# Substitutions in a minibinder against a YkgJ family protein

The target is a YkgJ family cysteine cluster protein from Desulfuromonadales.

Target sequence: MVNTSALDAIALRYRHLLETVDAWFAQCKMQVGDRIRCGEGCSACCRGLFDITLLDAYLLQQGYSRLPAGRRRQIAGRARRQLQALQQQWADFQPPYLLNNLPDHLWTDMPEDDPTPCPFLDENGACLVYSWRPLICRQHGLPNIDLSGTVFSELYCSLNFVGENPFECPELRWDFRGHFVKEMALFGAFTTELFGTPVNEADTFIPAVLFIDFHSFPGDADV

Starting binder sequence: PATMEELIRIARFLYEHGFGEDFSDDDEDIRRKIARMTDEEIEELLVLYRAVRVLRGREFRFR

Predicted complex (target, then binder):
Amino acid sequence: MVNTSALDAIALRYRHLLETVDAWFAQCKMQVGDRIRCGEGCSACCRGLFDITLLDAYLLQQGYSRLPAGRRRQIAGRARRQLQALQQQWADFQPPYLLNNLPDHLWTDMPEDDPTPCPFLDENGACLVYSWRPLICRQHGLPNIDLSGTVFSELYCSLNFVGENPFECPELRWDFRGHFVKEMALFGAFTTELFGTPVNEADTFIPAVLFIDFHSFPGDADV
Amino acid sequence: PATMEELIRIARFLYEHGFGEDFSDDDEDIRRKIARMTDEEIEELLVLYRAVRVLRGREFRFR
């Protein structure tokens, strides 16, 4: 039986962990100034389809639930249309909307350069759930370089470090490895509540988030 | 806990993305190497995979 109080407690701990990501990003901005253009209200990178963990999805659903009813209806309408478009392409993408149930090659066949805005953007391009953003939305603007110097993700927003090489900037390094030790522990606890056992991967797409029922979650769903 | 088949898939993914320098694209070679790894080495591999996979989510959509 899914324990809502346990899910909420794990999500609260995850929110606190994500605050450390925001602190890292804020420290980077303080160190390098105008070379980082990212901030609340910028949505240049909020285009296309994003895959996120179910723990990120739970948090995003919490942010959605706190919005006024009119905003919730607007977001749900856009999200449903985007989900329906995905289901035309992948008929088997059905509740609880796990990417784990799709063949891996479908991820590499996804459209490139998709200009579709994230369903959570307002009419001015601001994220309506900014403080509830998934991890990828908080870190994507910069390359993700561990304290060891290992580059975990080399993509970054083209509006940042214009005409410069951010890989020559040690101020951007962060203990990403340590972050994921903690994230994996929370994810394991979260999936144990949903599936009865910890699982390594349980991912979804942002447009599907609103339609996942975490409180009546099918405990025998394939992962 | 990751199964041997999951660990092989993870190692292959990491090798293909430039992180698994001690691995190859041969599943039996990978299996032999994983079989010799300590629990701590496997945990480190899983953390590396988690970081790369989660942080590069958008890369699959923009390739």
């Amino acid at each position: 039986m899914v324990n809502t109080s346990a899910l909420d407690a794990i999500a609260l701990r995850y929110r606190h962990l994500l605050e450390t990501v925001d602190a890292w990003f804020a420290q980077c901005k303080m160190q390098v100034g105008d070379r980082i253009r990212c901030g609340e209200g910028c949505s240049a990178c909020c285009r296309g389809l994003f895959d996120i963990t179910l723990l990120d999805a739970y948090l995003l659903q919490q942010g959605y639930s706190r919005l006024p009813a009119g905003r919730r209806r607007q977001i749900a309408g856009r999200a449903r249309r985007q989900l329906q478009a995905l289901q035309q392409q992948w008929a088997d993408f059905q509740p609880p909307y796990l990417l784990n149930n799709l063949p891996d090659h479908l991820w590499t066949d996804m459209p490139e350069d998709d200009p579709t805005p994230c369903p959570f953007l307002d009419e001015n391009g601001a994220c309506l759930v900014y403080s509830w953003r998934p991890l990828i939305c908080r870190q994507h603007g910069l390359p993700n370089i561990d304290l060891s110097g290992t580059v975990f993700s080399e993509l970054y927003c083209s509006l940042n470090f214009v005409g410069e090489n951010p890989f020559e900037c040690p101020e951007l390094r962060w203990d990403f490895r340590g972050h994921f030790v903690k994230e994996m522990a929370l994810f394991g606890a979260f999936t144990t509540e949903l599936f009865g056992t910890p699982v390594n991967e349980a991912d979804t797409f942002i447009p599907a988030v609103l339609f996942i029922d975490f409180h009546s979650f099918p405990g025998d769903a394939d992962v | 806990p990751a199964t041997m088949e999951e660990l092989i898939r993870i190692a292959r993914f990491l090798y293909e993305h430039g992180f698994g320098e001690d691995f190859s694209d041969d599943d039996e070679d990978i299996r032999r190497k994983i079989a010799r790894m300590t629990d701590e080495e496997i945990e480190e591999l899983l953390v590396l995979y988690r970081a790369v996979r989660v942080l590069r989510g958008r890369e699959f959509r923009f390739r």

All structures and binding outcomes here are computed predictions, and none comes from an assay.

## The binder's loops and third helix

With binder substitutions F19W and R58L, the predicted interface is about as good as that of the parent sequence, the best design so far. W19 trades packing against target T150, V151 and F152 for a hydrogen bond to the V151 backbone. As the pose shifts, position 58 leaves target F50 and H140 for D51 and W107, and binder R56 loses its bond to the target F152 backbone. Neither substitution is kept.

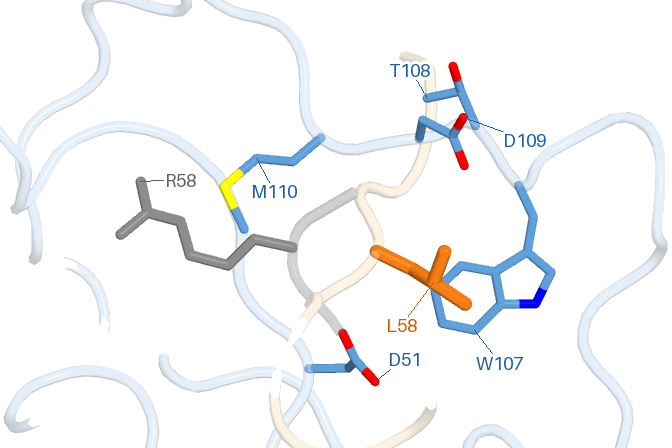
R58L near target D51 and W107, with the old side chain gray, the new one orange and target residues blue. Only one of the repeated predictions is pictured each time, with dashes for its possible hydrogen bonds; the text counts only contacts that most of the models share.

The F19W, R53V, R58H variant shows reduced predicted binding and is dropped. W19 behaves as before, and H58 hydrogen-bonds to target H140. Valine cannot maintain the salt bridge from binder R53 to target E201, which is a plausible cause of the decline.

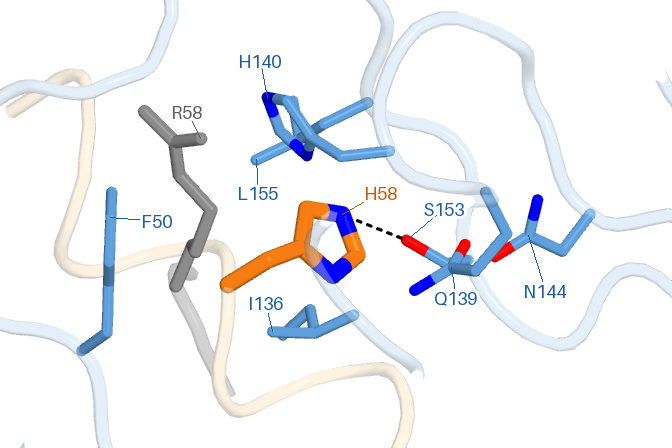
R58H among target F50, I136 and H140.

F19W with F60V is likely neutral for modelled binding, so the parent sequence stands. Binder F60 only grazes target W107 and T108, leaving valine little to lose. W19 again gains its hydrogen bond while binder R56 loses one, perhaps an even exchange.

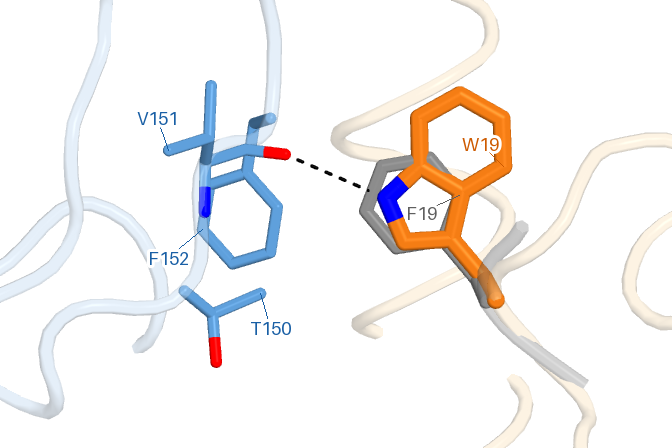
F19W beside target T150, V151 and F152.

Against the parent sequence, the L55A, E59Y variant ties on predicted affinity and is not kept. Binder L55 nestles among target Q139, N144, F152, F176 and F180, whereas alanine reaches only F152. Y59 gives up a hydrogen bond to target S153. The pose shifts, but the contacts do not explain why these losses are tolerated.

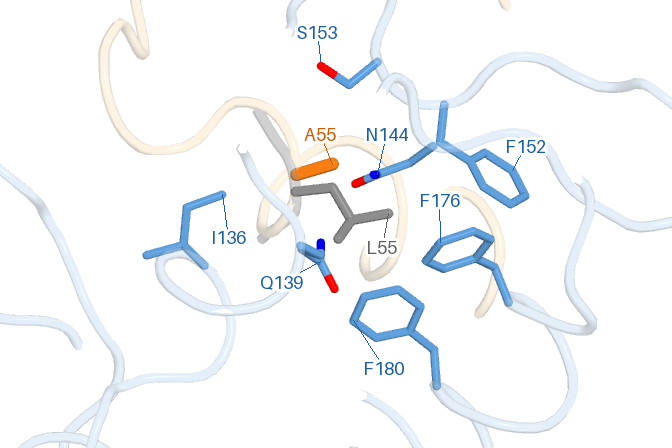
L55A amid target Q139, F152, F176 and F180.

With L46R and E59P, predicted binding goes up. On binder helix 3, L46 hardly reaches target M184, but the longer arginine lies against it and hydrogen-bonds to target N200. P59 forfeits contacts with target S153 and L155, though it may stiffen the loop in the shifted pose. Either could contribute, and both enter the parent sequence.

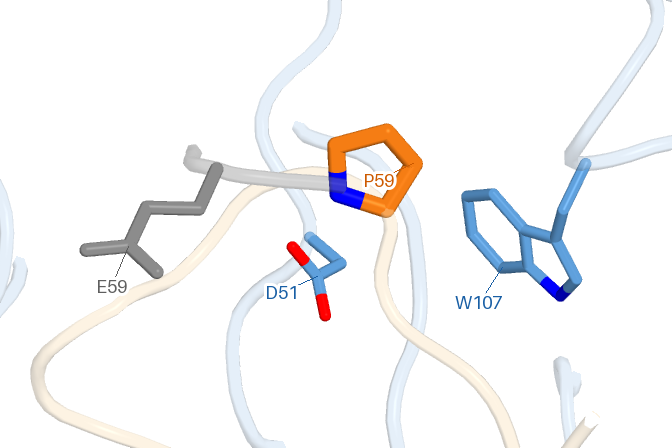
E59P near target D51 and W107.

## Around target F152 and F180

For F19W, L48V, V52L and R58Y, the modelled interface is likely equal to the parent's. V48 and L52 both rest against target F152, and binder E44 gains a salt bridge to target R177. Possibly offsetting this, W19 makes only glancing contact, and Y58 loses arginine's hold on target G48 through D51. None is retained.

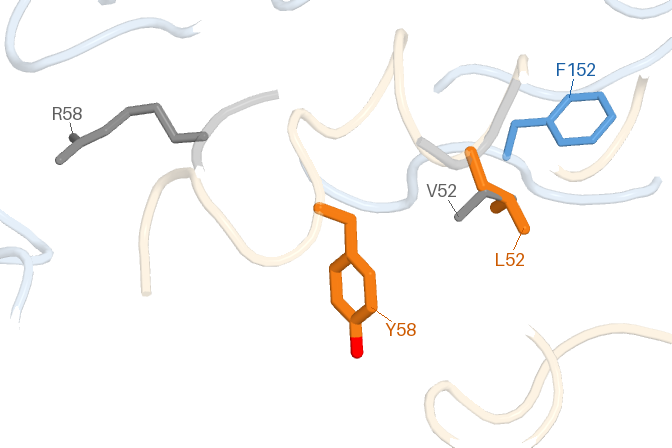
R58Y and V52L, shown with target F152.

The A2F, R50F, L55F, R58K variant shows sharply reduced predicted binding and is discarded. Binder F50 still meets target M184 and F187, but lacks arginine's salt bridge to target E183 and hydrogen bond to the N200 backbone. F55 loses leucine's contacts with target F152, F176 and F180, suggesting that the larger ring fits poorly. New contacts from F2 to target N200 and from K58 to target D51 evidently do not compensate.

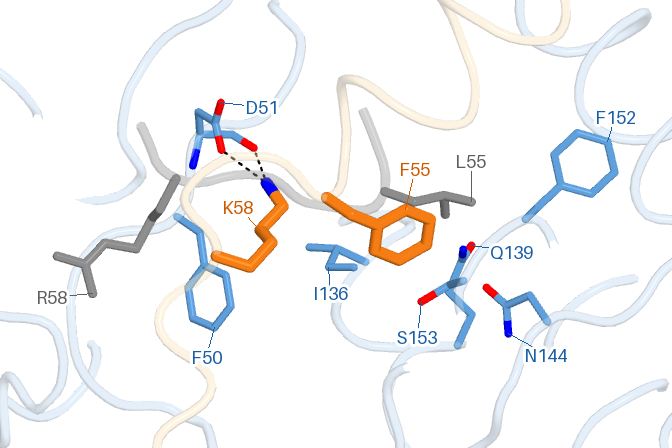
L55F and R58K near target D51, I136 and Q139.

Together, L48M, R53Y, L55T and R63K are predicted to be highly detrimental to binding, so all are left behind. M48 keeps target F152, and position 63 remains unengaged. Y53 replaces a salt bridge to target D51 with a hydrogen bond to D203. Polar T55 gives up most of leucine's packing and bonds to the target F152 backbone, which binder R56 releases. Since alanine is tolerated at 55, lost packing alone seems insufficient; the added polarity or the missing charge at 53 may matter.

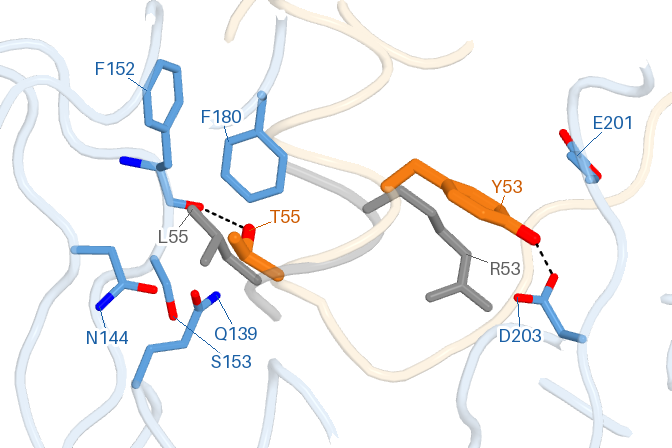
L55T and R53Y with target F152, F180, E201 and D203.

## The binder's tail and the target's polar loops

The F19Y, R46E, R56N, P59S variant draws level with the parent sequence on predicted affinity and does not replace it. N56 preserves the bond to the target F152 backbone and adds one to S153, while Y19 bonds to the target V151 backbone. These gains may balance E46 losing the bond to target N200. Position 59 stays peripheral.

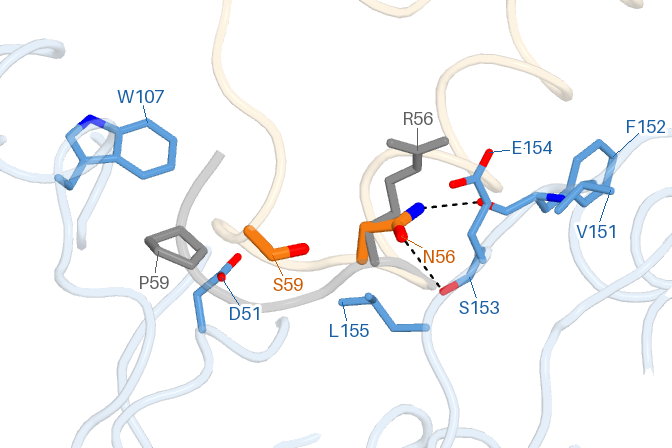
R56N and P59S near target F152, S153 and L155.

With V47E, Y49R, R56N and R61Y, expected binding falls steeply, and the set is rejected. The binder cannot be placed reliably, so only the old contacts offer clues. V47 sits against target R177, V181 and M184, a largely nonpolar patch where burying a charge could be costly. The substitutions also replace Y49, which bonds to target E201, and R61, which pairs with target D203.

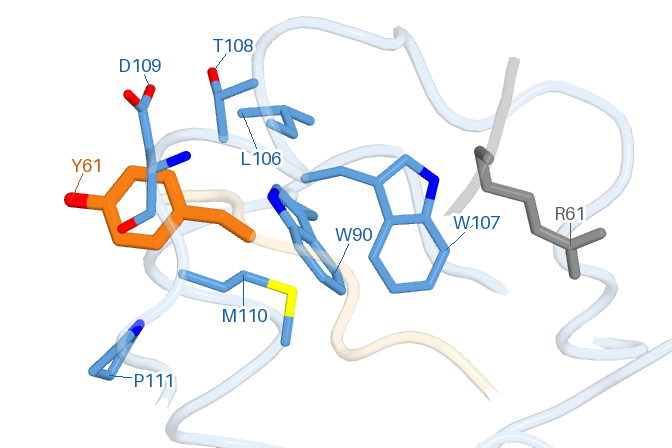
R61Y overlaid on the earlier pose, near target W107 and T108.

The computed interface with E43D and R61L is likely on a par with the parent's, and neither is adopted. Position 43 offers little contact with either acid. L61 loses packing against target W107 and the salt bridge to D203, while binder R63 picks up target L155. The tail may have several comparable resting places.

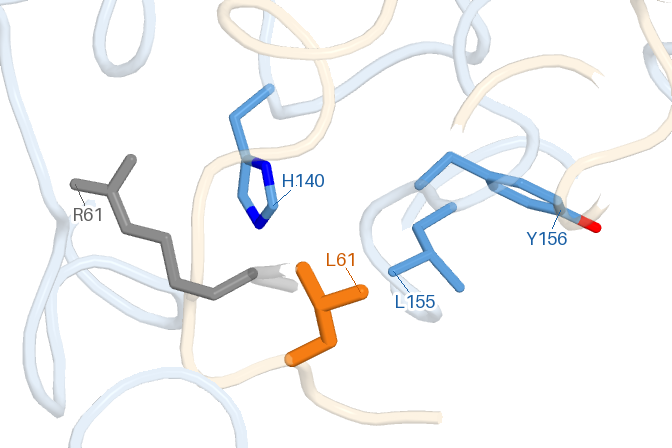
R61L, shown with target H140, L155 and Y156.

The E6K, L48I, Y49F, R53V variant shows weaker predicted binding and is set aside. K6 loses the hydrogen bond to target N200, F49 lacks the hydroxyl that bonds to target E201, and V53 cannot pair with target D51. I48 also loosens from target F152. The polar losses plausibly add up, though none is tested alone.

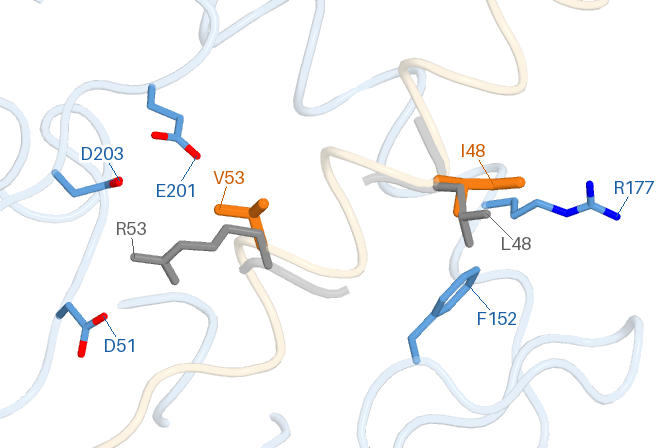
R53V and L48I with target D51, F152 and E201.

## The helical face and its margins

I10M, V54I and F62Y are jointly predicted to benefit binding, and all join the parent sequence. On binder helix 1, methionine reaches target N200, where isoleucine has no lasting contact. I54 keeps target F180 and may fill the space more fully. Y62 finds no stable partner, but binder R53 gains packing against target W107, and binder F60 against target P111 and E112, so part of the benefit may be indirect.

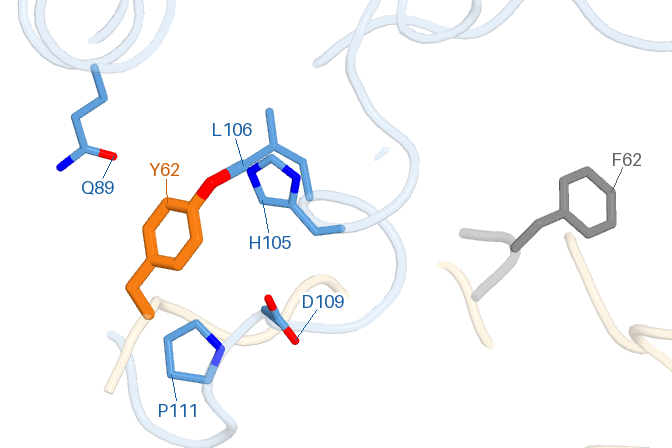
F62Y, shown with target H105, L106 and P111.

Against this parent sequence, the E43F, L48Y, A51G, R56N variant wins on predicted affinity. F43 lays a ring against target V181 and M184, a hydrophobic surface that glutamate scarcely uses. Y48 keeps target F152, adds T150 and hydrogen-bonds to the V151 backbone. G51 surrenders most of its contact with target F152 and F180, perhaps making room for its neighbours. N56 exchanges a salt bridge to target E154 for a hydrogen bond to S153. The credit belongs to the group, and all four carry forward.

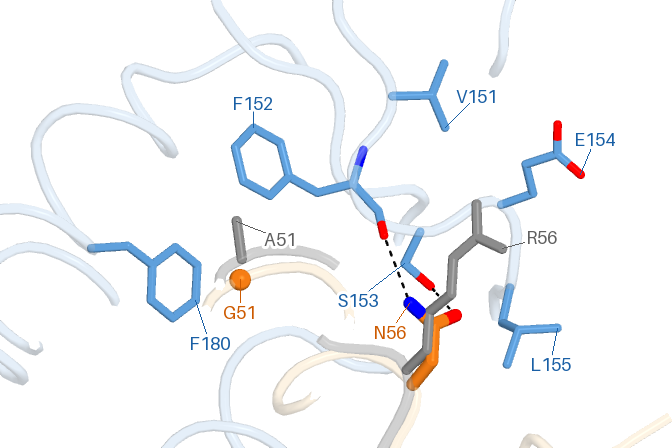
R56N and A51G beside target F152, S153 and F180.

With P59S and Y62L, predicted binding stays put, as does the parent sequence. Both tail positions at most brush the target, before and after. Binder R50 gains packing against target E183, while binder R53 loses its salt bridge to target D51, with no clear net effect.

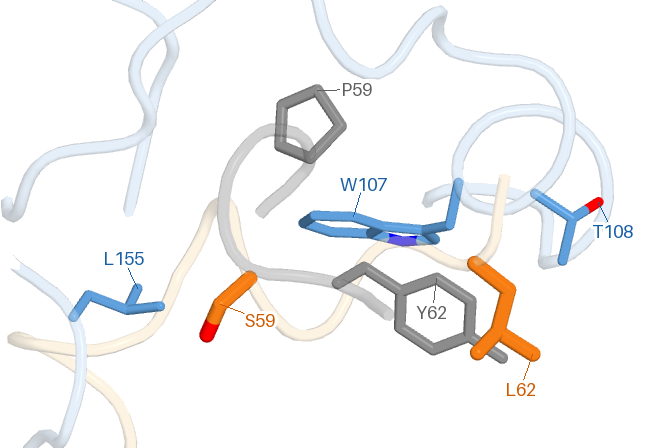
Y62L and P59S with target W107, T108 and L155.

## The interface as a whole

The best design carries I10M, E43F, L46R, L48Y, A51G, V54I, R56N, E59P and F62Y. It is predicted to bind far better than the starting binder, through a confidently modelled interface.

Final binder sequence: PATMEELIRMARFLYEHGFGEDFSDDDEDIRRKIARMTDEEIFELRVYYRGVRILNGRPFRYR

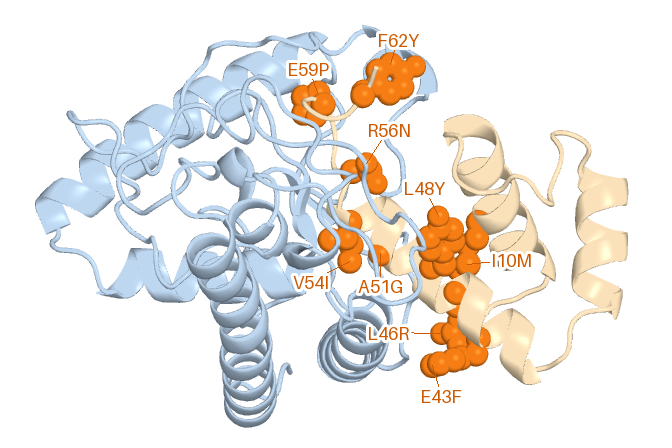
The final complex, with the target pale blue, the binder pale orange and side chains that differ from the start as orange spheres.

The predictions favor a hydrophobic face on binder helix 3, with F43 and V47 against target V181 and M184, and Y48, I54 and L55 around target F152 and F180. They favor polar partners around that face: binder R50 for target E183, binder R53 for target D51, E201 and D203, and hydrogen bonds from binder E6, Y49 and N56 to target N200, E201 and S153, respectively. Binder positions 58 to 62 appear more permissive.

The models argue for keeping arginine at binder position 53, since every variant replacing it fares worse. They also caution against phenylalanine or threonine at 55, an acid at 47, and removing the polar contacts at 6, 49 and 50, although each warning rests on substitutions made in combination.